# Designing a nanobody against a DUF234 domain protein

The site on this DUF234 domain-containing protein from Streptosporangiales mixes charged side chains with small nonpolar patches and exposed loop backbone. A binder has to cover the nonpolar surface while compensating the polar groups for the water it displaces.

Target sequence: MGFVNPFLAFYLGPLSRYRADIELGAGPDVVQALYEAMSEHLGQVYEEAFRDHLRRRAAARELGPRVVAVGPWWKDDGQDEIDAVVLAEPARTRVPVLVGEAEWSRTVDAERLRARLSRKAAKLTGDVDALTYAVCAREEVTHVREGVLPITAADVFRP

Starting nanobody (VHH): QVQLVESGGGLVQPGGRLRLSCAASGFDFSTANMQWYRQSPGTERELVAAIMSFGKRPDYGDSVKGRFTISRDNAKTTVYLEMNSLKPEDTATYYCSAIVNFREYWGRGTQVTVSS

Computed backbone of the complex, before any changes:
Amino acid sequence: MGFVNPFLAFYLGPLSRYRADIELGAGPDVVQALYEAMSEHLGQVYEEAFRDHLRRRAAARELGPRVVAVGPWWKDDGQDEIDAVVLAEPARTRVPVLVGEAEWSRTVDAERLRARLSRKAAKLTGDVDALTYAVCAREEVTHVREGVLPITAADVFRP
Amino acid sequence: QVQLVESGGGLVQPGGRLRLSCAASGFDFSTANMQWYRQSPGTERELVAAIMSFGKRPDYGDSVKGRFTISRDNAKTTVYLEMNSLKPEDTATYYCSAIVNFREYWGRGTQVTVSS
């Protein structure tokens, strides 16, 4: 079985809600609403592609030996979300080893995103300094320091 | 094209020390996972140590934890294994391994023998 065509998901998602208004020329308010819906949809698609990229790296043992799971994490209220958490099982206990976030932005500052991720991850683990921080941008990740794994769209969409 | 060349093996007495090196070429070393494996005759290869390109803490096999240290020098495209408090059980062929772009590459190995 093949994979879902991302252009079909993109086209059928946000554009279909506004098709009639676009055809009638409903003006700037519809254009702004369409832009916001398209931006949200692109963000969600990129987030899932980012997790799929991390799953491929985990399967190839590129995220370390003993990785057992990759998935999103959130608290019940939806206010604290992490796009990707990677769990390893070095003994009989699963522990977080990597947390990551993807932004559909040309350039992302790794220091800013790491700081935000670290605050969120403190609710997941008491040892945030032991984590690797995956930071995903469209084209460039800046201010990469030790403990940061920079990822771009070129990495995410490589066949 | 990809080359991994191990060196530094030899014969050493129990309690001794050795430092293995693995010189790498033919790929972007800065993005590669580097690993040391070892194998004794009649056994499967076992992970000794792993160090990621992104600087997280190295991972060690249980039998070598506290005695061995893996490190990398990106400028020299070289990974090292410092082996202290060597035991006869550490006798094996030691292999350098690189994982890059979803492929795994292996060196030819270097022999370490710990004997009186």

Every structure and binding outcome here is computed rather than measured. Residues are numbered sequentially along each chain, not by an antibody scheme. Each trial alters the template, meaning the best design so far.

## Trial 1: F102M

The predicted effect of F102M on binding is negligible. In CDR3, F102 lies against target helix residues R56, R57 and A60, and its backbone hydrogen-bonds to target E62. The methionine variant cannot be placed reliably, so its contacts are unknown. The starting design remains the template.

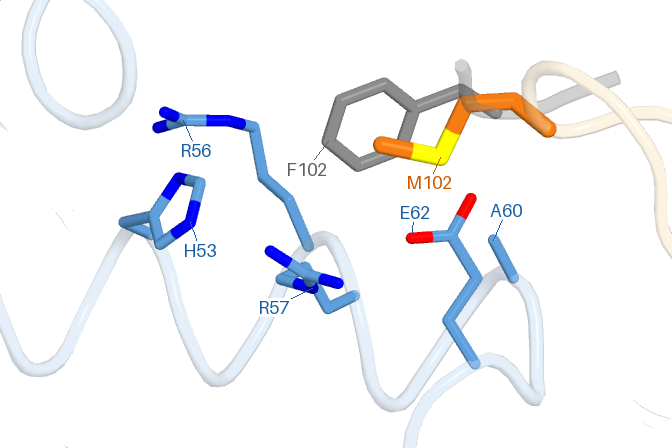
F102M beside target H53, R56, R57, A60 and E62, with the old side chain gray, the new one orange and target residues blue. In every panel, a dashed line is a polar contact in that particular model; some don't hold up in repeat predictions, and the text doesn't count them.

## Trial 2: A50W, F54H, D59E

When A50W, F54H and D59E are introduced into CDR2, predicted binding improves. A50 only grazes target P65, whereas W50 covers target loop residues L63, G64 and P65. F54 rests on target T132 and L149; H54 instead hydrogen-bonds to the backbone of target A130 and L131. E59 retains the aspartate's salt bridge to target R66.

The binder also shifts, bringing its T31 onto target P150 and taking its M52 off target L63 and G64. Broader loop coverage and new hydrogen bonds may both help, but this trial cannot separate them. All three changes enter the template.

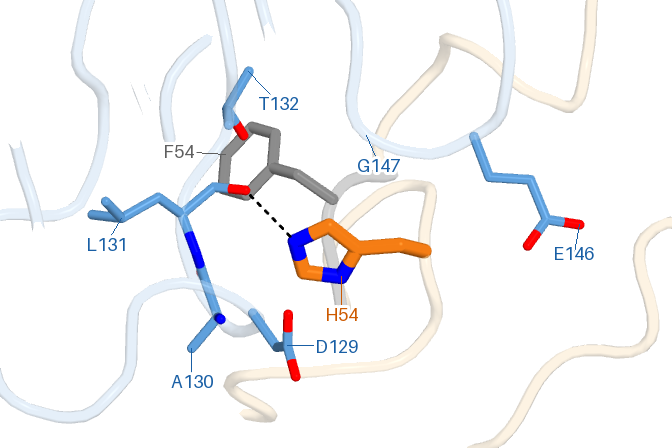
F54H near target A130, L131, T132 and G147, with the old binder laid onto the new pose.

## Trial 3: V100I

Here V100I raises predicted binding. Valine and the larger isoleucine both make only marginal contact with target E62 from this CDR3 position. Elsewhere, binder T31 and N74 stop packing against target P150 and E146, respectively. The contacts do not explain the gain, but I100 is carried forward.

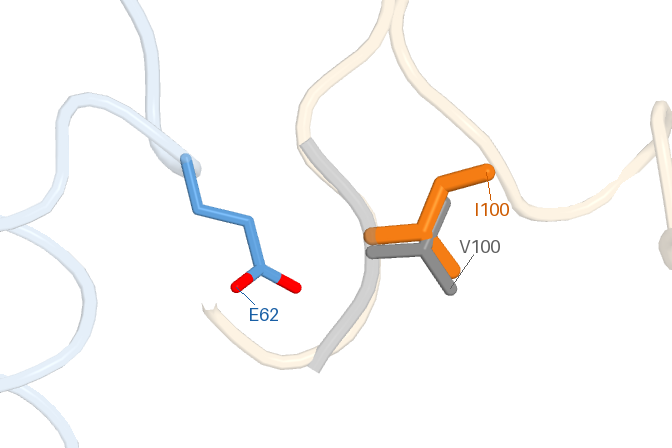
V100I beside target E62.

## Trial 4: N33T, I99V, N101F

The computed effect of N33T, I99V and N101F on binding is strongly unfavorable. In CDR1, T33 preserves the hydrogen bond to the backbone of target E62. In CDR3, V99 touches target A60 in place of R61, and F101 adds contact with target H53, D155 and R158.

The binder shifts, and its S53 and H54 lose hydrogen bonds to the backbone of target G147 and L131, respectively. The new CDR3 fit may come at the expense of CDR2, though no single change can be blamed. None is kept.

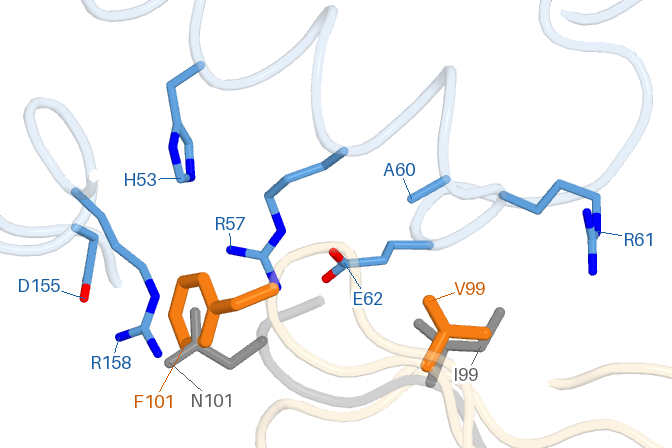
N101F and I99V among target H53, A60, R61, E62, D155 and R158.

## Trial 5: S53Y, E59S, F102H

With S53Y, E59S and F102H in the template, predicted binding is greatly weakened. Beforehand, S53 hydrogen-bonds to the backbone of target G147, E59 rests on target P65, and F102 covers target H53, R56, R57 and A60. The variant has no dependable modelled position. Tyrosine might crowd the loop, serine might fall short, or histidine might be too polar for the helix face. The template is unchanged.

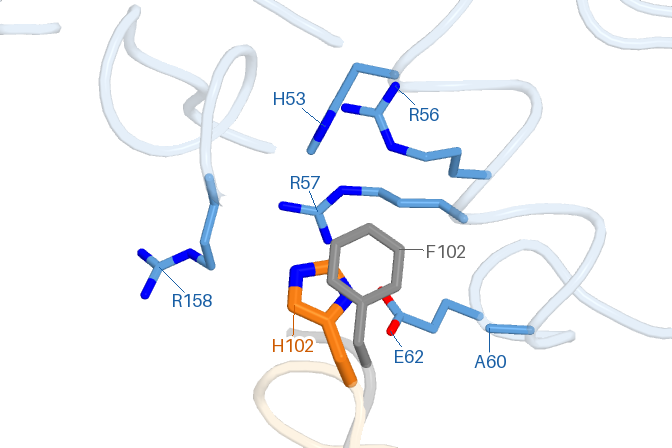
F102H near target H53, R56, R57 and A60.

## Trial 6: F102M

Here F102M raises predicted binding. Methionine gives up the ring's contact with target H53 but stays against R56, R57 and A60. Neighboring binder N101 gains contact with target R57 and a hydrogen bond to target D155, while binder T31 returns to target P150.

A flexible nonpolar chain may fit along the arginines' hydrocarbon stems while letting CDR3 settle. The same change is neutral in trial 1, so its benefit appears to depend on the changes adopted since. M102 joins the template.

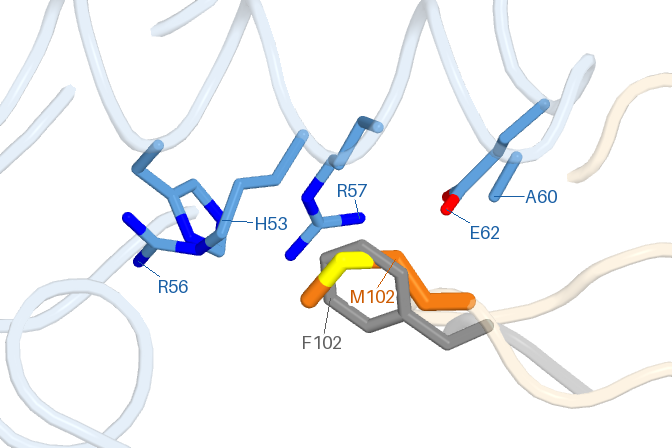
F102M with target H53, R56, R57, A60 and E62.

## Trial 7: E59D

The modelled effect of E59D on binding is essentially nil. Both acids sit against target P65 and form a salt bridge with target R66, and the shorter aspartate also packs against that arginine. Either length seems able to deliver the charge. The template keeps E59.

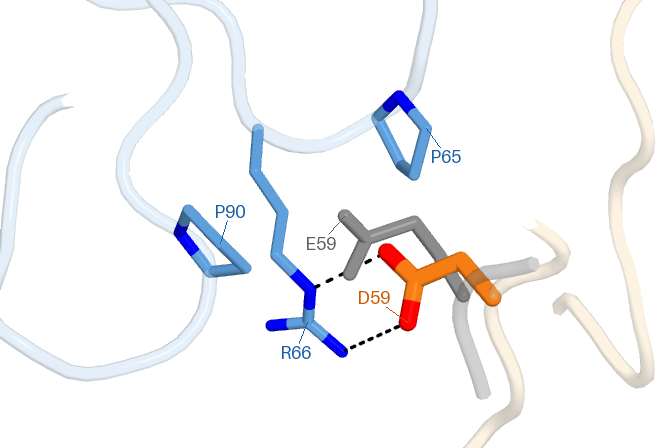
E59D beside target P65, R66 and P90.

## Trial 8: T31W, M52L, E59W, M102D

When T31W, M52L, E59W and M102D are made together, predicted binding falls sharply. In the template, T31 touches target P150, M52 touches target T132, E59 pairs with target R66, and M102 lies along the target helix.

No trustworthy pose emerges for the variant, so any explanation is tentative. The tryptophans add bulk, one of them removes a salt-bridging acid, and aspartate offers little of methionine's nonpolar surface, despite the target arginines nearby. All four changes are dropped.

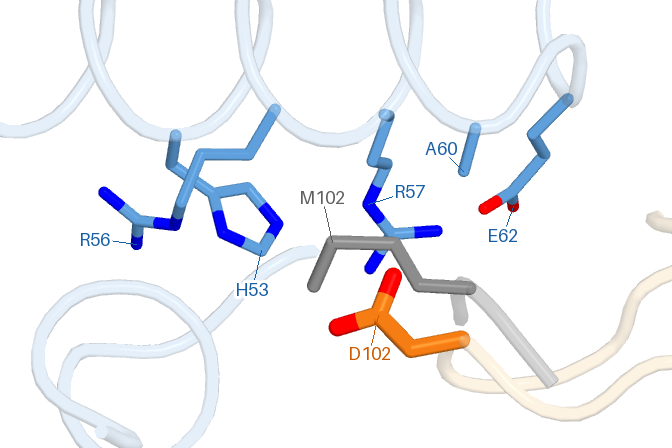
M102D near target R56, R57, A60 and E62, with the variant laid onto the earlier design's pose.

## Trial 9: S30F, M52P, H54N, N101D

Here S30F, M52P, H54N and N101D together raise predicted binding. In CDR1, F30 lies against target E146, which serine scarcely reaches. In CDR2, P52 largely gives up contact with target T132, while the smaller N54 preserves histidine's hydrogen bonds to the backbone of target A130 and L131. In CDR3, D101 trades hydrogen bonds with target R57 and D155 for a salt bridge to that arginine, at the price of a like charge near D155.

Added packing, a stiffer CDR2 or the new charge pair could each contribute. All four changes are carried forward.

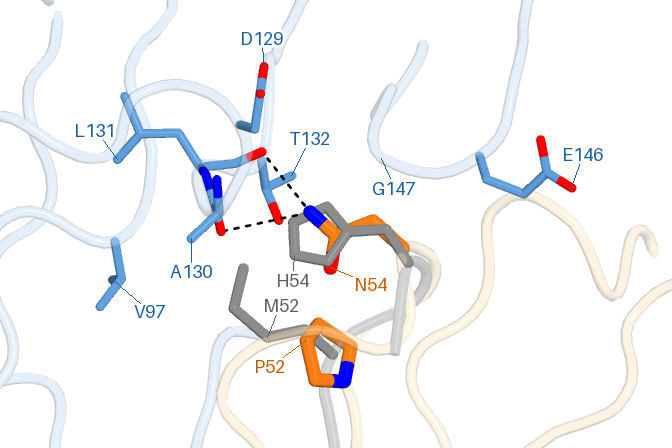
H54N and M52P near target A130, L131, T132, E146 and G147.

## Trial 10: D101N

The reversal D101N has no clear effect on predicted binding. Asparagine restores the hydrogen bonds to target R57 and D155, removing both the salt bridge and the close approach of two acids. These effects may cancel, and the result suggests that the gain in trial 9 comes mainly from among the other three changes. D101 stays.

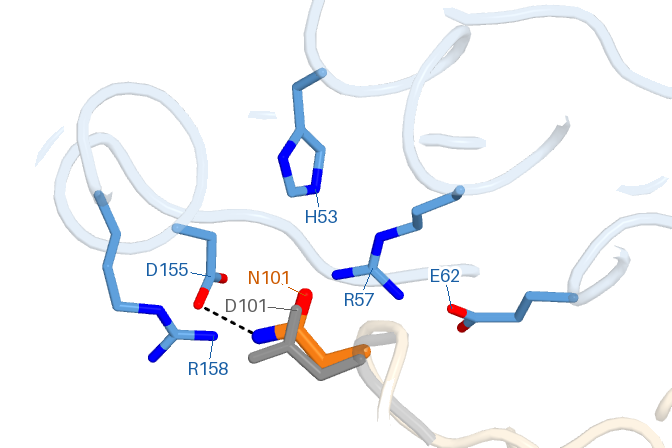
D101N among target H53, R57, E62, D155 and R158.

## Trial 11: R57S

When R57S is introduced into the binder's CDR2, predicted binding is left essentially unchanged. Binder R57 lies against target D127 and A130 and forms a salt bridge with D127, whereas serine only brushes A130. The ion pair seems to add little, perhaps because water satisfies both charges about as well. The template retains arginine.

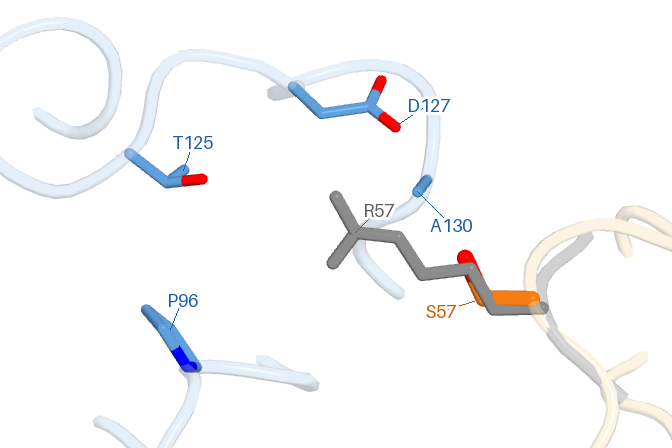
Binder R57S near target P96, T125, D127 and A130.

## Trial 12: W50A

Here W50A lowers predicted binding by a large margin. Tryptophan spans target L63, G64 and P65, but alanine reaches only P65. The binder shifts, and its framework loses its hold on target R66: both the backbone hydrogen bond from Y60 and the salt bridge from D62 disappear.

This isolates one change from trial 2. The broad indole ring probably suits the surface left open by glycine's lack of a side chain, and may steady the pose that the framework contacts need. W50 is retained.

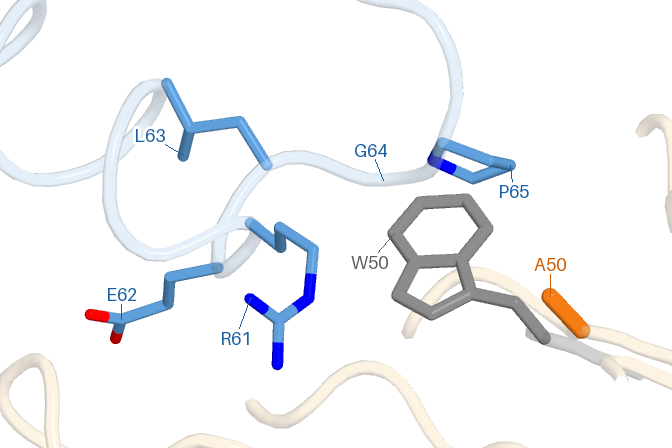
W50A beside target R61, E62, L63, G64 and P65.

## Trial 13: T31I

The expected effect of T31I on binding is neutral. Both branched side chains rest on target P150 from CDR1. Isoleucine finds no additional partner, which may be why its greater nonpolar surface brings no benefit. T31 stays.

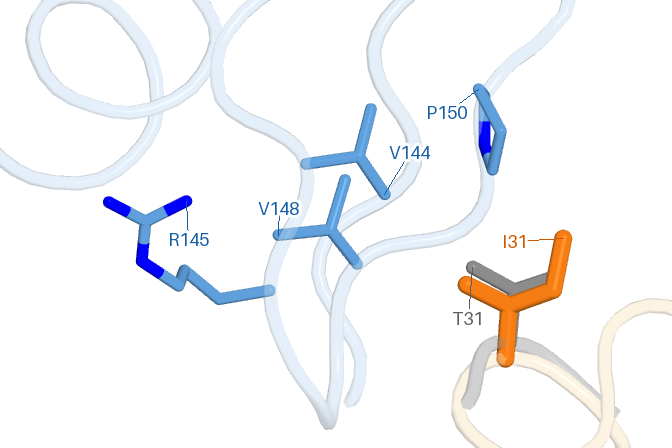
T31I near target V144, R145, V148 and P150.

## Trial 14: R57V

With R57V in the binder, modelled binding is about the same. Valine loses the salt bridge to target D127 and makes only glancing contact with target A130. As with serine, removing the long charged chain costs little, suggesting a tolerant position. The template is unchanged.

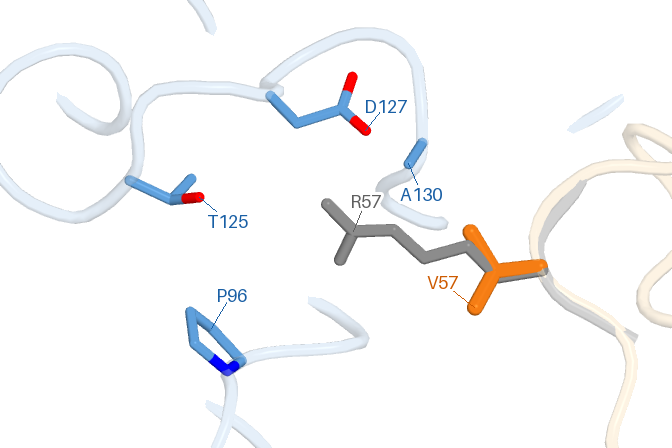
Binder R57V near target P96, T125, D127 and A130.

## Trial 15: E59D

Here E59D keeps predicted binding steady. As in trial 7, aspartate preserves the contact with target P65 and the salt bridge to target R66, while adding packing against the arginine. The two acids again appear interchangeable, and E59 stays.

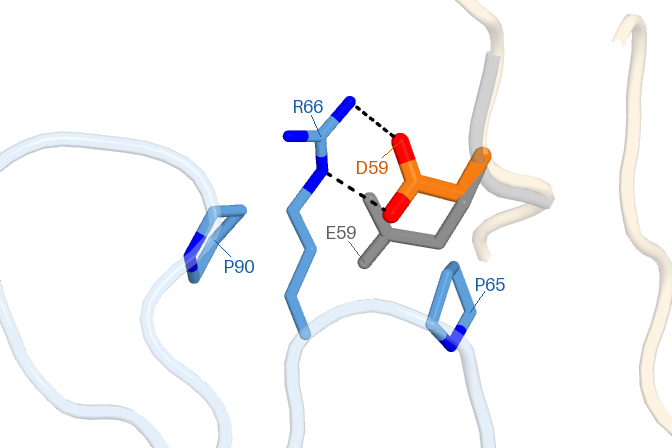
E59D with target P65, R66 and P90.

## The final design

The best design is the template from trial 9, carrying S30F, A50W, M52P, F54N, D59E, V100I, N101D and F102M relative to the start. It is predicted to bind far better than the starting nanobody, and its interface is modelled with confidence.

Final sequence: QVQLVESGGGLVQPGGRLRLSCAASGFDFFTANMQWYRQSPGTERELVAWIPSNGKRPEYGDSVKGRFTISRDNAKTTVYLEMNSLKPEDTATYYCSAIIDMREYWGRGTQVTVSS

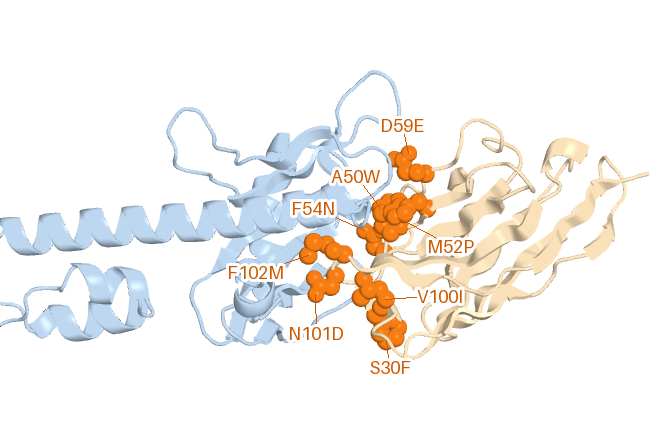
The final complex, with the target pale blue, the binder pale orange and side chains that differ from the start as orange spheres.

## What this target wants from a binder

The predictions most clearly favor a large aromatic side chain at binder position 50, with tryptophan covering target L63, G64 and P65. At 102 they favor a nonpolar chain along target R56, R57 and A60, with methionine ahead of phenylalanine only after other changes. Isoleucine is preferred to valine at 100, for no evident structural reason.

The better designs also hydrogen-bond to exposed target backbone through polar side chains: binder N33 to target E62, S53 to G147, and asparagine or histidine at 54 to A130 and L131. These residues, like F30 and P52, are never tested alone. Either acid serves at binder 59 opposite target R66, and aspartate or asparagine serves at 101. Binder positions 31 and 57 tolerate the single changes tried.

Above all, the predictions argue against shrinking W50 to alanine. They also disfavor the tested combinations that put aromatic bulk at 31, 53, 59 or 101, or histidine or aspartate at 102, although the individual culprits remain unresolved.